# Substitutions in a minibinder against a Cytophagales nuclease

The target is a nuclease from Cytophagales.

Target sequence: MPMVPETSLPEMIVPLLENLLYPSESDEPIYFLCISSEGQREINVQEFAELLGLKATDTIVEELPERFWSPVTTERDWYEEEEKQRTARFVELKRILEENLEGIRYFEVGEVEVGLYLIGQSEGSITGLKTMAVRT

Starting binder: PLEVKLVGEPPPELREQVERIAERYARESGVEVRFSVEPFPKSNNVYLVVEGERRTVLQLLDGMSPEEVERVAERALRLAQ

The predicted pose of the binder on its target:
Amino acid sequence: MPMVPETSLPEMIVPLLENLLYPSESDEPIYFLCISSEGQREINVQEFAELLGLKATDTIVEELPERFWSPVTTERDWYEEEEKQRTARFVELKRILEENLEGIRYFEVGEVEVGLYLIGQSEGSITGLKTMAVRT
Amino acid sequence: PLEVKLVGEPPPELREQVERIAERYARESGVEVRFSVEPFPKSNNVYLVVEGERRTVLQLLDGMSPEEVERVAERALRLAQ
């Protein structure tokens, strides 16, 4: 029996990411990430390192997810319409991810050019966002 | 307190070095540190995992000099506390 397809998580997220940049000392694109986890519900940090293939000496630091969101979901006094609209896109992105992912975790990888991974679990996959921040 | 774990099958020299680094860090920082070794059957890699207020992980590579191991391990401890 055919059913009308539900809007999938990628279909909700990917359009929000178009031309959306994560600000730091450089503005970087944000990518949707989906990795099959073979139905595993919990992944410890070393299993995460294995999945991402992080074989360099980069250090992975797990932080609270709010460290990822706070810089991009907080309005500043000087914000004009464009900045407010960008902030609203990040707020909507956050809402969608929090409603659709379980166990959201946040990882920062490396120094100076820091990989940012905000991920959770959805239907047997590790799903979320990947971007980069430049920090000196 | 910090938990310092070597995950995988570290060579004895590496295990001993990391344990010494952790003990020295505890002495110098005043932070309680626990050290352990934990198997990781799915992988041939060795990871250093430090759990404090934050959790850090990095791979310890076969070719690392003792000086590189010390630098990265001390950084992982600082970042986790």
């Amino acid at each position: 029996m055919p059913m009308v397809p539900e809007t999938s998580l990628p279909e909700m997220i990917v359009p929000l990411l178009e031309n959306l940049l994560y600000p730091s000392e450089s503005d970087e694109p944000i990518y949707f990430l989906c990795i099959s986890s073979e139905g595993q519900r919990e992944i410890n940090v070393q299993e995460f390192a294995e999945l991402l293939g992080l074989k360099a000496t980069d250090t992975i630091v797990e932080e609270l997810p709010e460290r990822f969101w706070s810089p991009v979901t907080t309005e500043r006094d000087w914000y004009e319409e464009e900045e407010k609209q960008r902030t609203a896109r990040f707020v909507e992105l956050k809402r969608i991810l929090e409603e659709n992912l379980e166990g959201i975790r946040y990882f920062e990888v490396g120094e100076v050019e820091v990989g940012l991974y905000l991920i959770g679990q959805s239907e047997g996959s590790i799903t979320g966002l990947k971007t980069m921040a430049v920090r000196t | 307190p910090l938990e310092v774990k070597l995950v995988g099958e570290p060579p004895p020299e590496l295990r001993e070095q990391v344990e010494r680094i952790a003990e020295r860090y505890a002495r110098e920082s005043g932070v309680e540190v626990r050290f352990s070794v934990e198997p990781f059957p799915k992988s041939n890699n060795v990871y250093l995992v430090v759990e404090g207020e934050r959790r850090t992980v990095l791979q310890l590579l076969d070719g690392m000099s003792p000086e590189e191991v010390e630098r990265v391990a001390e950084r992982a401890l600082r970042l986790a506390q």

All structures and binding outcomes here come from computational prediction, not from measurement.

## The binder's helices

The first mutant combines P1->M, Q17->S and L79->K, and it ranks higher than the starting design. Binder positions 1 and 17 have no steady contact with the target before or after. In the second helix, L79 lies against target T59 and V61, whereas K79 keeps the V61 contact and forms a salt bridge with target E111. Binder R75 stops packing against E111 but stays paired with its charge. The added bridge is a plausible source of the gain, though this mutant cannot separate the substitutions. All three carry forward as the baseline.

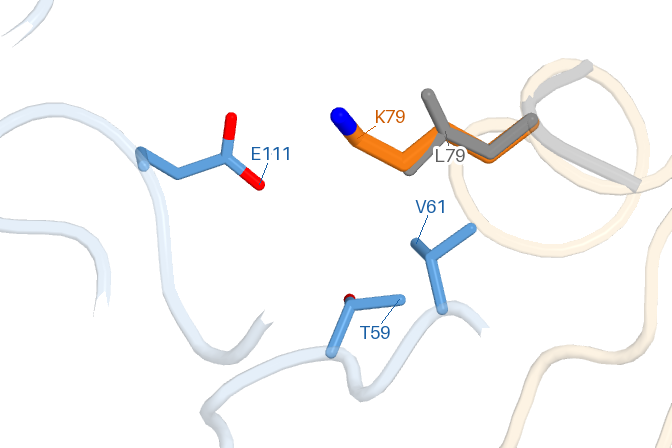
L79->K beside target T59, V61 and E111, with the old side chain in gray, the new one in orange and target residues in blue. Here and below, any dashes link polar atoms that lie close in one sampled model; the text goes by what most predictions agree on, which may be fewer bonds.

R75->N leaves the ranking about level. One helical turn from K79, the arginine's salt bridge to target E111 becomes a hydrogen bond from asparagine, and binder V49 loses touch with target V45. A neutral partner may suffice while K79 supplies a positive charge nearby. The baseline keeps R75.

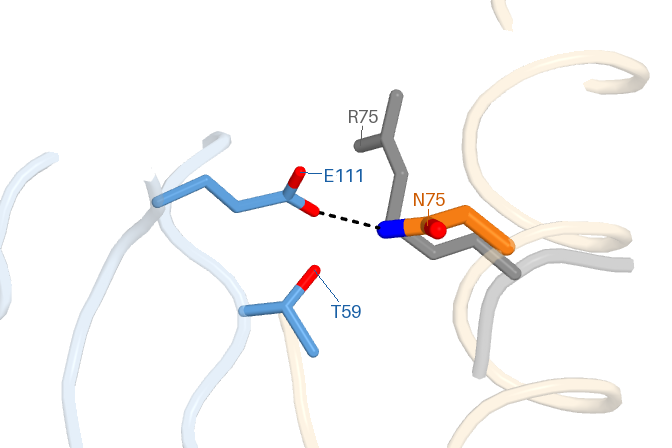
R75->N with target T59 and E111.

Going back with K79->L gives a mutant that is predicted to bind worse. Leucine still rests on target V61, and binder R75 packs against target E111 again, but the lysine's salt bridge is gone. This isolates position 79 and suggests that its charge helps in this pose, so K79 stays.

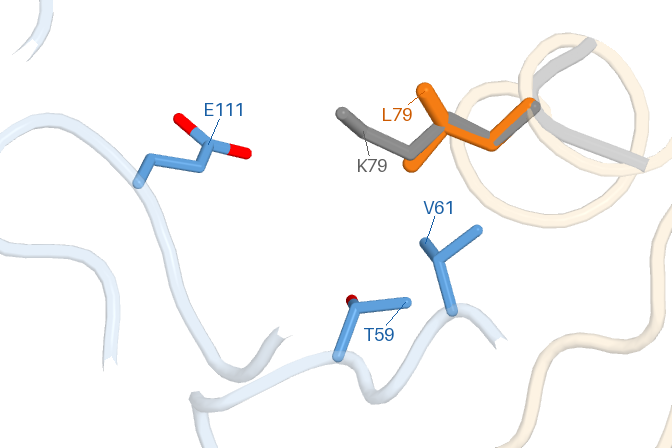
K79->L with target T59, V61 and E111.

## The loop and sheet around target Q46 and E50

With K42->G, the design ranks far lower. This binder loop lysine sits near target R41, so removing it might be expected to relieve repulsion, yet the mutant has no reliable placement on the target. The contacts do not explain that, and the baseline is unchanged.

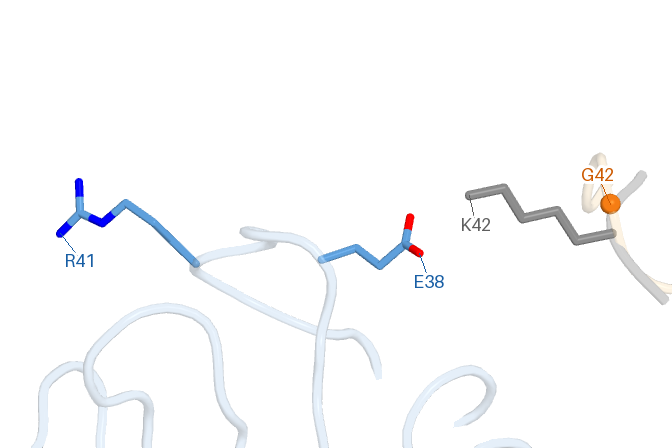
K42->G near target E38 and R41.

Y47->F is predicted to bind worse. From the binder's third strand, tyrosine lies across Q46, A49 and E50 of a target helix and hydrogen bonds to E50. Phenylalanine keeps its ring against Q46 and E50 but loses both the bond and the A49 contact. Only a hydroxyl separates the two residues, so that group probably helps seat the ring beside the carboxylate. Tyrosine is retained.

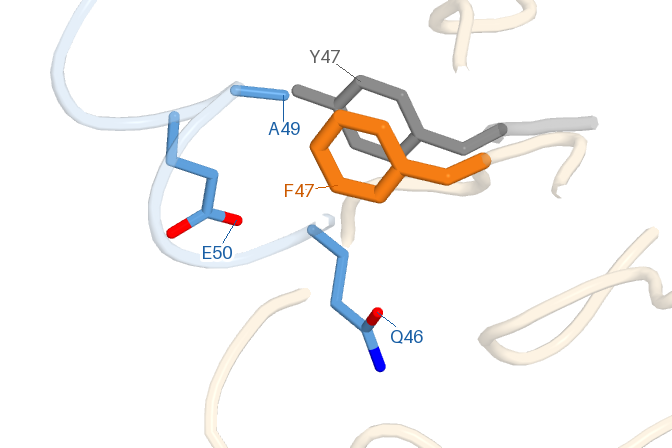
Y47->F against target Q46, A49 and E50.

V7->F makes little difference to the ranking. Either side chain reaches from the binder's first strand to target Q46. The mutant adds contacts from binder K42 to target E47 and from binder V49 to target Q46, with no clear benefit. There seems to be room for a ring here but no need for one, and V7 remains.

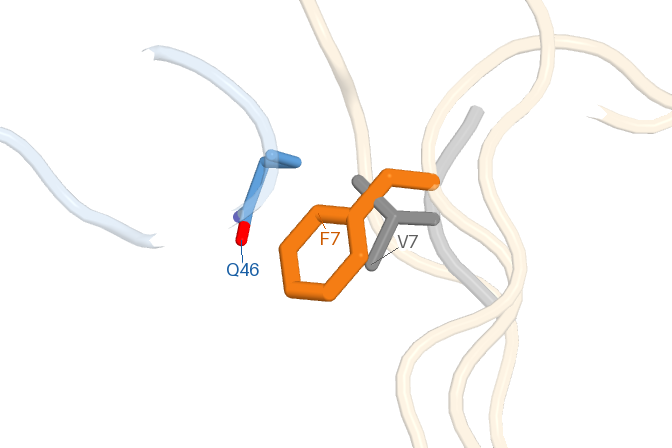
V7->F against target Q46.

## The fourth strand and the scaffold behind it

Together, K42->G, L60->P and K79->L rank far higher than the baseline. Glycine removes the positive charge near target R41 and makes no steady contact itself. In the binder's fourth strand, P60 meets target A56, where L60 had no regular partner. L79 gives up the salt bridge to target E111 and only grazes target V61.

The binder also shifts on the target. Its E38 gains a hydrogen bond to target Q46, and its R55 leaves target V45 to take over the contacts with target V61 and E63 from binder R54. In the starting design, binder R55 and V57 make backbone hydrogen bonds with target E62 and I60. Binder T56 and L58 now fill those roles, so the strand pairing has slid by one residue.

K42->G and K79->L each rank lower alone, which makes L60->P a tempting explanation: proline restricts the backbone and lacks an amide hydrogen, so it could favor a different pairing. It is never tested alone, however, and the credit belongs to the combination. This mutant becomes the baseline.

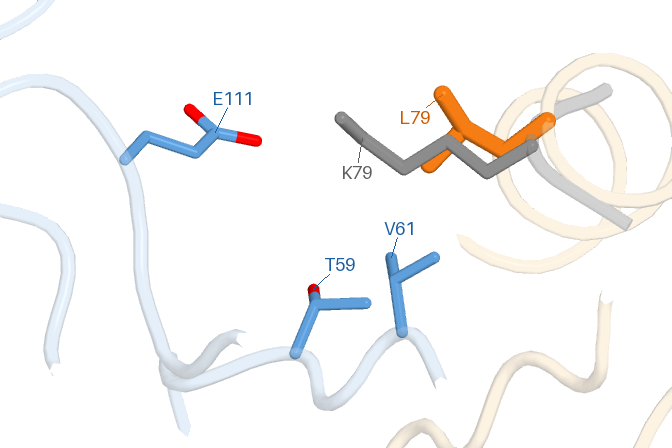
K79->L with target T59, V61 and E111.

The T56->S mutant ranks lower. Both residues hydrogen bond to target E62 through the backbone, but serine lacks the methyl group and loses threonine's contact with target V45. That small nonpolar contact may matter, as may the preference of beta-branched threonine for strands. T56 is kept.

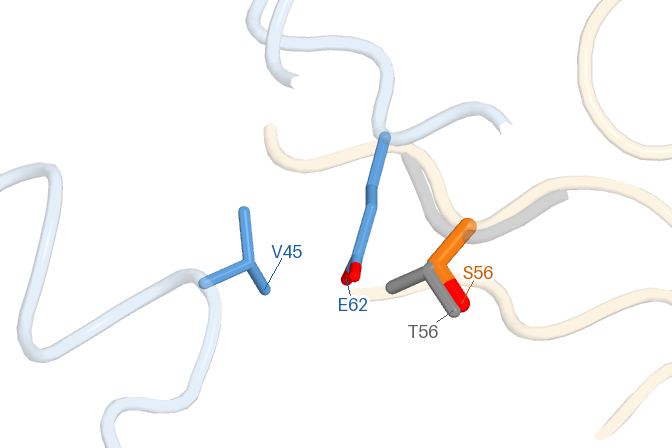
T56->S with target V45 and E62.

S17->Q, which restores the starting residue, is predicted to bind better. Neither side chain makes steady contact with the target from the binder's first helix, so the interface offers no explanation. Glutamine favors helices more than serine does and may steady the fold. Q17 joins the baseline.

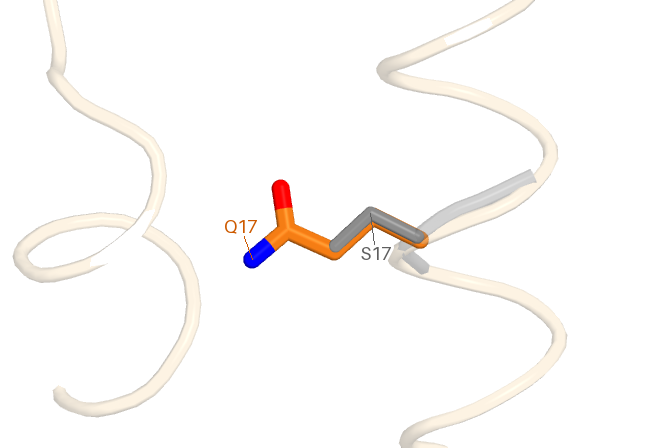
S17->Q, with no target residue close enough to be drawn.

Predicted binding is far worse with L58->Q. The leucine nestles among target V45, Q46, A49 and I60 while its backbone pairs with I60. With glutamine, no dependable pose emerges. The likely reason is that a polar amide is costly to bury in this mostly nonpolar patch between the target's helix and strand. L58 stays.

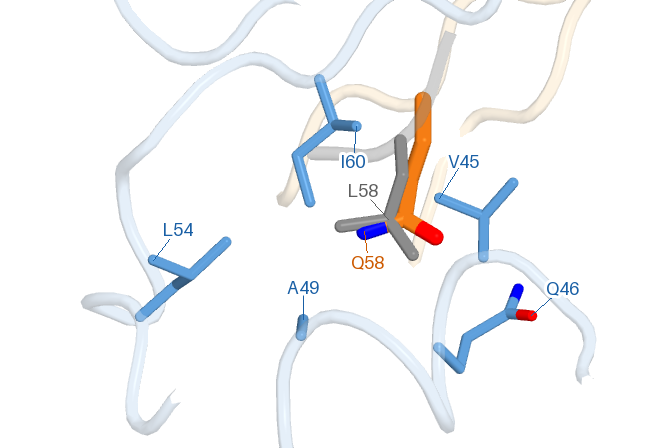
L58->Q among target V45, Q46, A49, L54 and I60.

## The paired strand and its flanking contacts

P39->S, S43->D and R54->D together rank far lower. All three lie in binder loops. Position 39 has no steady target contact either way, and position 54 only brushes target E62, E63 and L64 with either residue. S43 hydrogen bonds to target E50, whereas D43 puts a negative charge beside it. Binder E38 and Y47 also lose their contacts with target Q46, and binder F40 loses target E47. Repulsion from this acidic surface is a reasonable guess, although no single substitution can be blamed. None is kept.

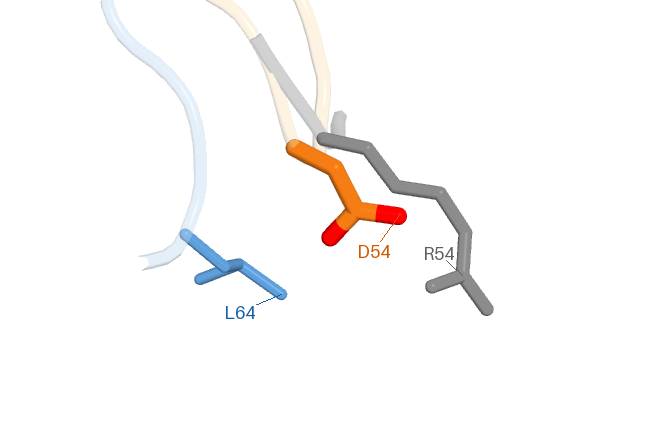
R54->D near target L64.

The mutant carrying R55->H, M64->F and L79->Q is also predicted to bind far worse. Binder R55 lies along target V61 and E63 and forms a salt bridge with E63, while the shorter, mostly neutral histidine manages only a hydrogen bond to E63. Binder F64 loses methionine's faint contact with target A56, and Q79 skims target T59 and V61 much as leucine does. Losing the arginine is the clearest change, but its effect is not isolated. The baseline stands.

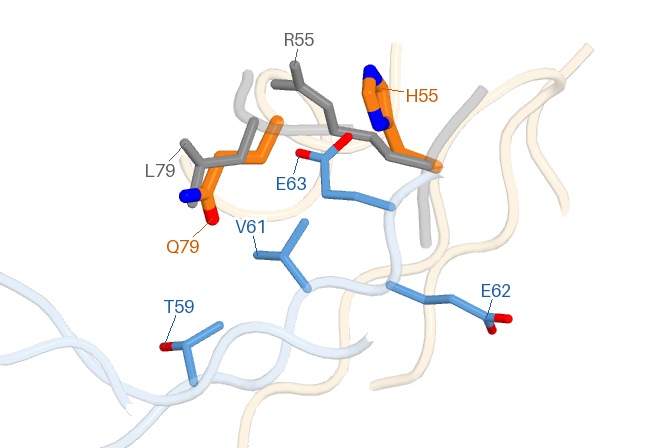
R55->H and L79->Q with target T59, V61, E62 and E63.

V57->N drops the design far down the ranking. The valine makes only glancing contact with target T59, I60 and V61, yet the mutant cannot be placed with confidence. Position 57 lies between the binder residues whose backbones pair with the target, so asparagine, a poor strand former, may unsettle that stretch. It is not adopted.

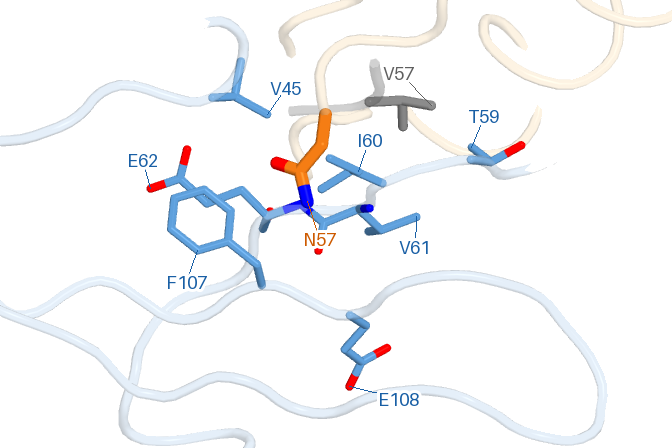
V57->N laid onto the baseline's pose, with target V45, T59, I60, V61, E62, F107 and E108.

V57->M ranks far lower as well. Methionine packs against target V61 more fully than valine does, so the contacts do not account for the loss. With both a polar and a nonpolar replacement faring badly, valine's compact, beta-branched shape may be what suits this strand. V57 remains.

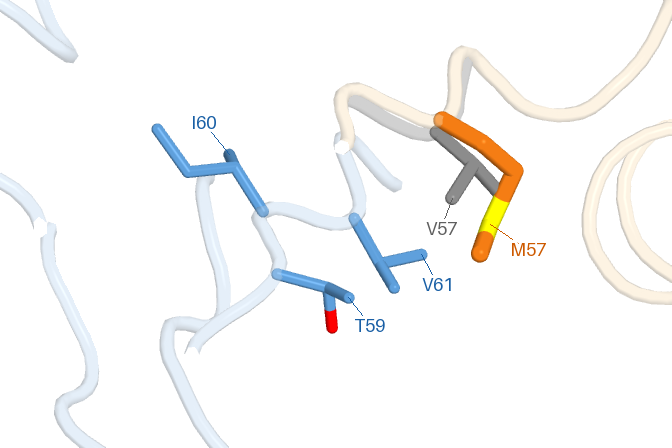
V57->M with target T59, I60 and V61.

For V49->M, the prediction is much worse binding. Valine in the binder's third strand sits against target V45, but methionine only skims V45 and Q46. Binder Y47 loses target Q46, and binder L58 loses target A49. The longer side chain probably crowds its neighbors out of position, and the baseline keeps valine.

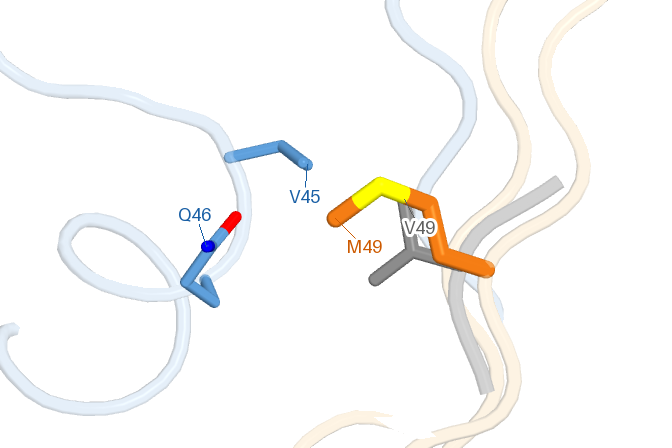
V49->M near target V45 and Q46.

Combining T56->R, Q59->W and L79->Y gives a far lower rank. In the baseline, binder T56 pairs with the backbone of target E62, binder Q59 hydrogen bonds to target T59 and the backbone of target A56, and binder L79 is at the fringe of the interface. The mutant has no trustworthy pose, so there are no new contacts to compare. Added bulk or the loss of glutamine's hydrogen bonds could be responsible. All three substitutions are dropped.

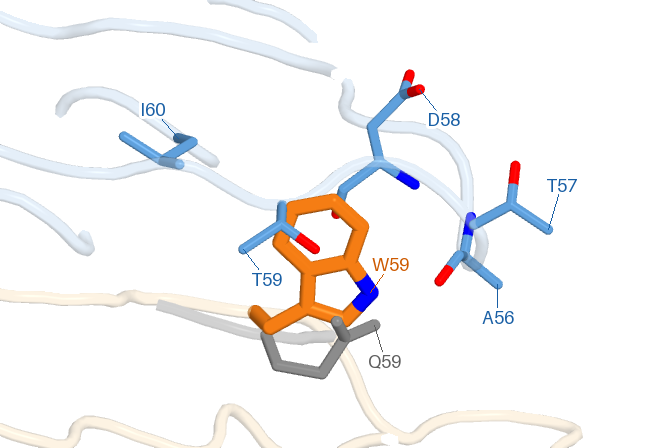
Q59->W laid onto the baseline's pose, with target A56, T57, D58, T59 and I60.

V57->I, L58->W and D62->L in one mutant are predicted to bind far worse. Binder I57 packs against target V61, and binder L62 loses aspartate's slight contact with target A56. W58 keeps the backbone pairing with target I60 and adds a hydrogen bond to target E62, but of leucine's side-chain partners it retains only V45.

Elsewhere, binder S43, Q59 and P60 gain contacts with target Q46, T59 and T57, respectively. Binder V7 and E38 let go of target Q46, and binder F40 leaves target E47. Tryptophan may be too large for the leucine's site, though the other substitutions could contribute. The baseline is unchanged.

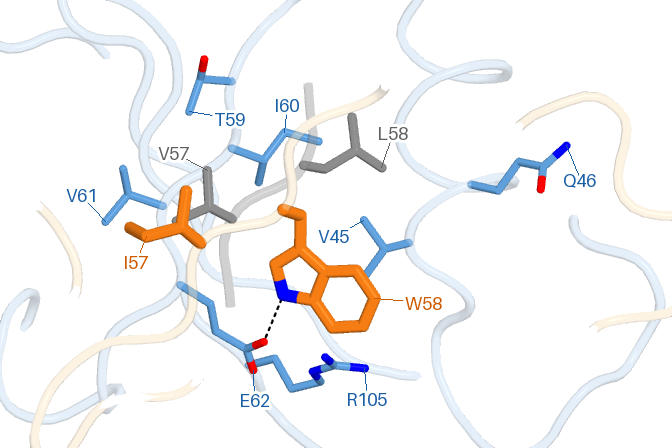
L58->W and V57->I with target V45, Q46, T59, I60, V61, E62 and R105.

## What this target wants from a binder

The best design is the baseline left by S17->Q. It differs from the start by P1->M, K42->G and L60->P, ranks far higher, and has a confidently predicted interface.

Final binder: MLEVKLVGEPPPELREQVERIAERYARESGVEVRFSVEPFPGSNNVYLVVEGERRTVLQPLDGMSPEEVERVAERALRLAQ

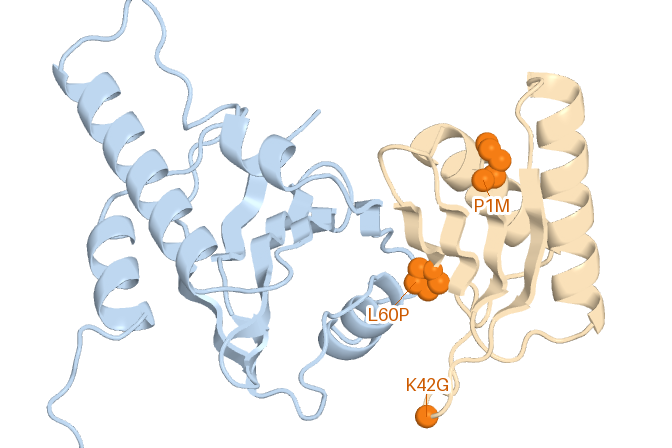
The final complex, with the target in pale blue, the binder in pale orange and the side chains that differ from the start as orange spheres.

The predictions favor a binder strand that pairs with the backbone of target I60 and E62. Along it, they prefer threonine at 56, compact valine at 57, and leucine at 58 to fill the patch formed by target V45, Q46, A49 and I60. Binder Q59 and P60 continue the interface toward target A56, with proline supported only as part of the combination that shifts the pose.

Against the target's helix, the favored side chains are a small nonpolar V49 and a Y47 whose hydroxyl reaches target E50. Binder F40 adds packing, while binder E38, S43 and N45 supply hydrogen bonds to target Q46 and E50. At the acidic edges, binder R55 and R75 pair with target E63 and E111, although asparagine is tolerated at 75 in the earlier pose alongside K79. Away from the interface, binder position 17 favors glutamine over serine.

The predictions argue against a polar residue at 58, methionine at 49 or 57, asparagine at 57, and trimming T56 or Y47. Less certainly, because the evidence comes from combined substitutions, they discourage new acidic residues facing the target's glutamates and bulky ones along the paired strand. Preferences at binder positions 42 and 79 appear to depend on the pose, so they need rechecking whenever the strand pairing moves.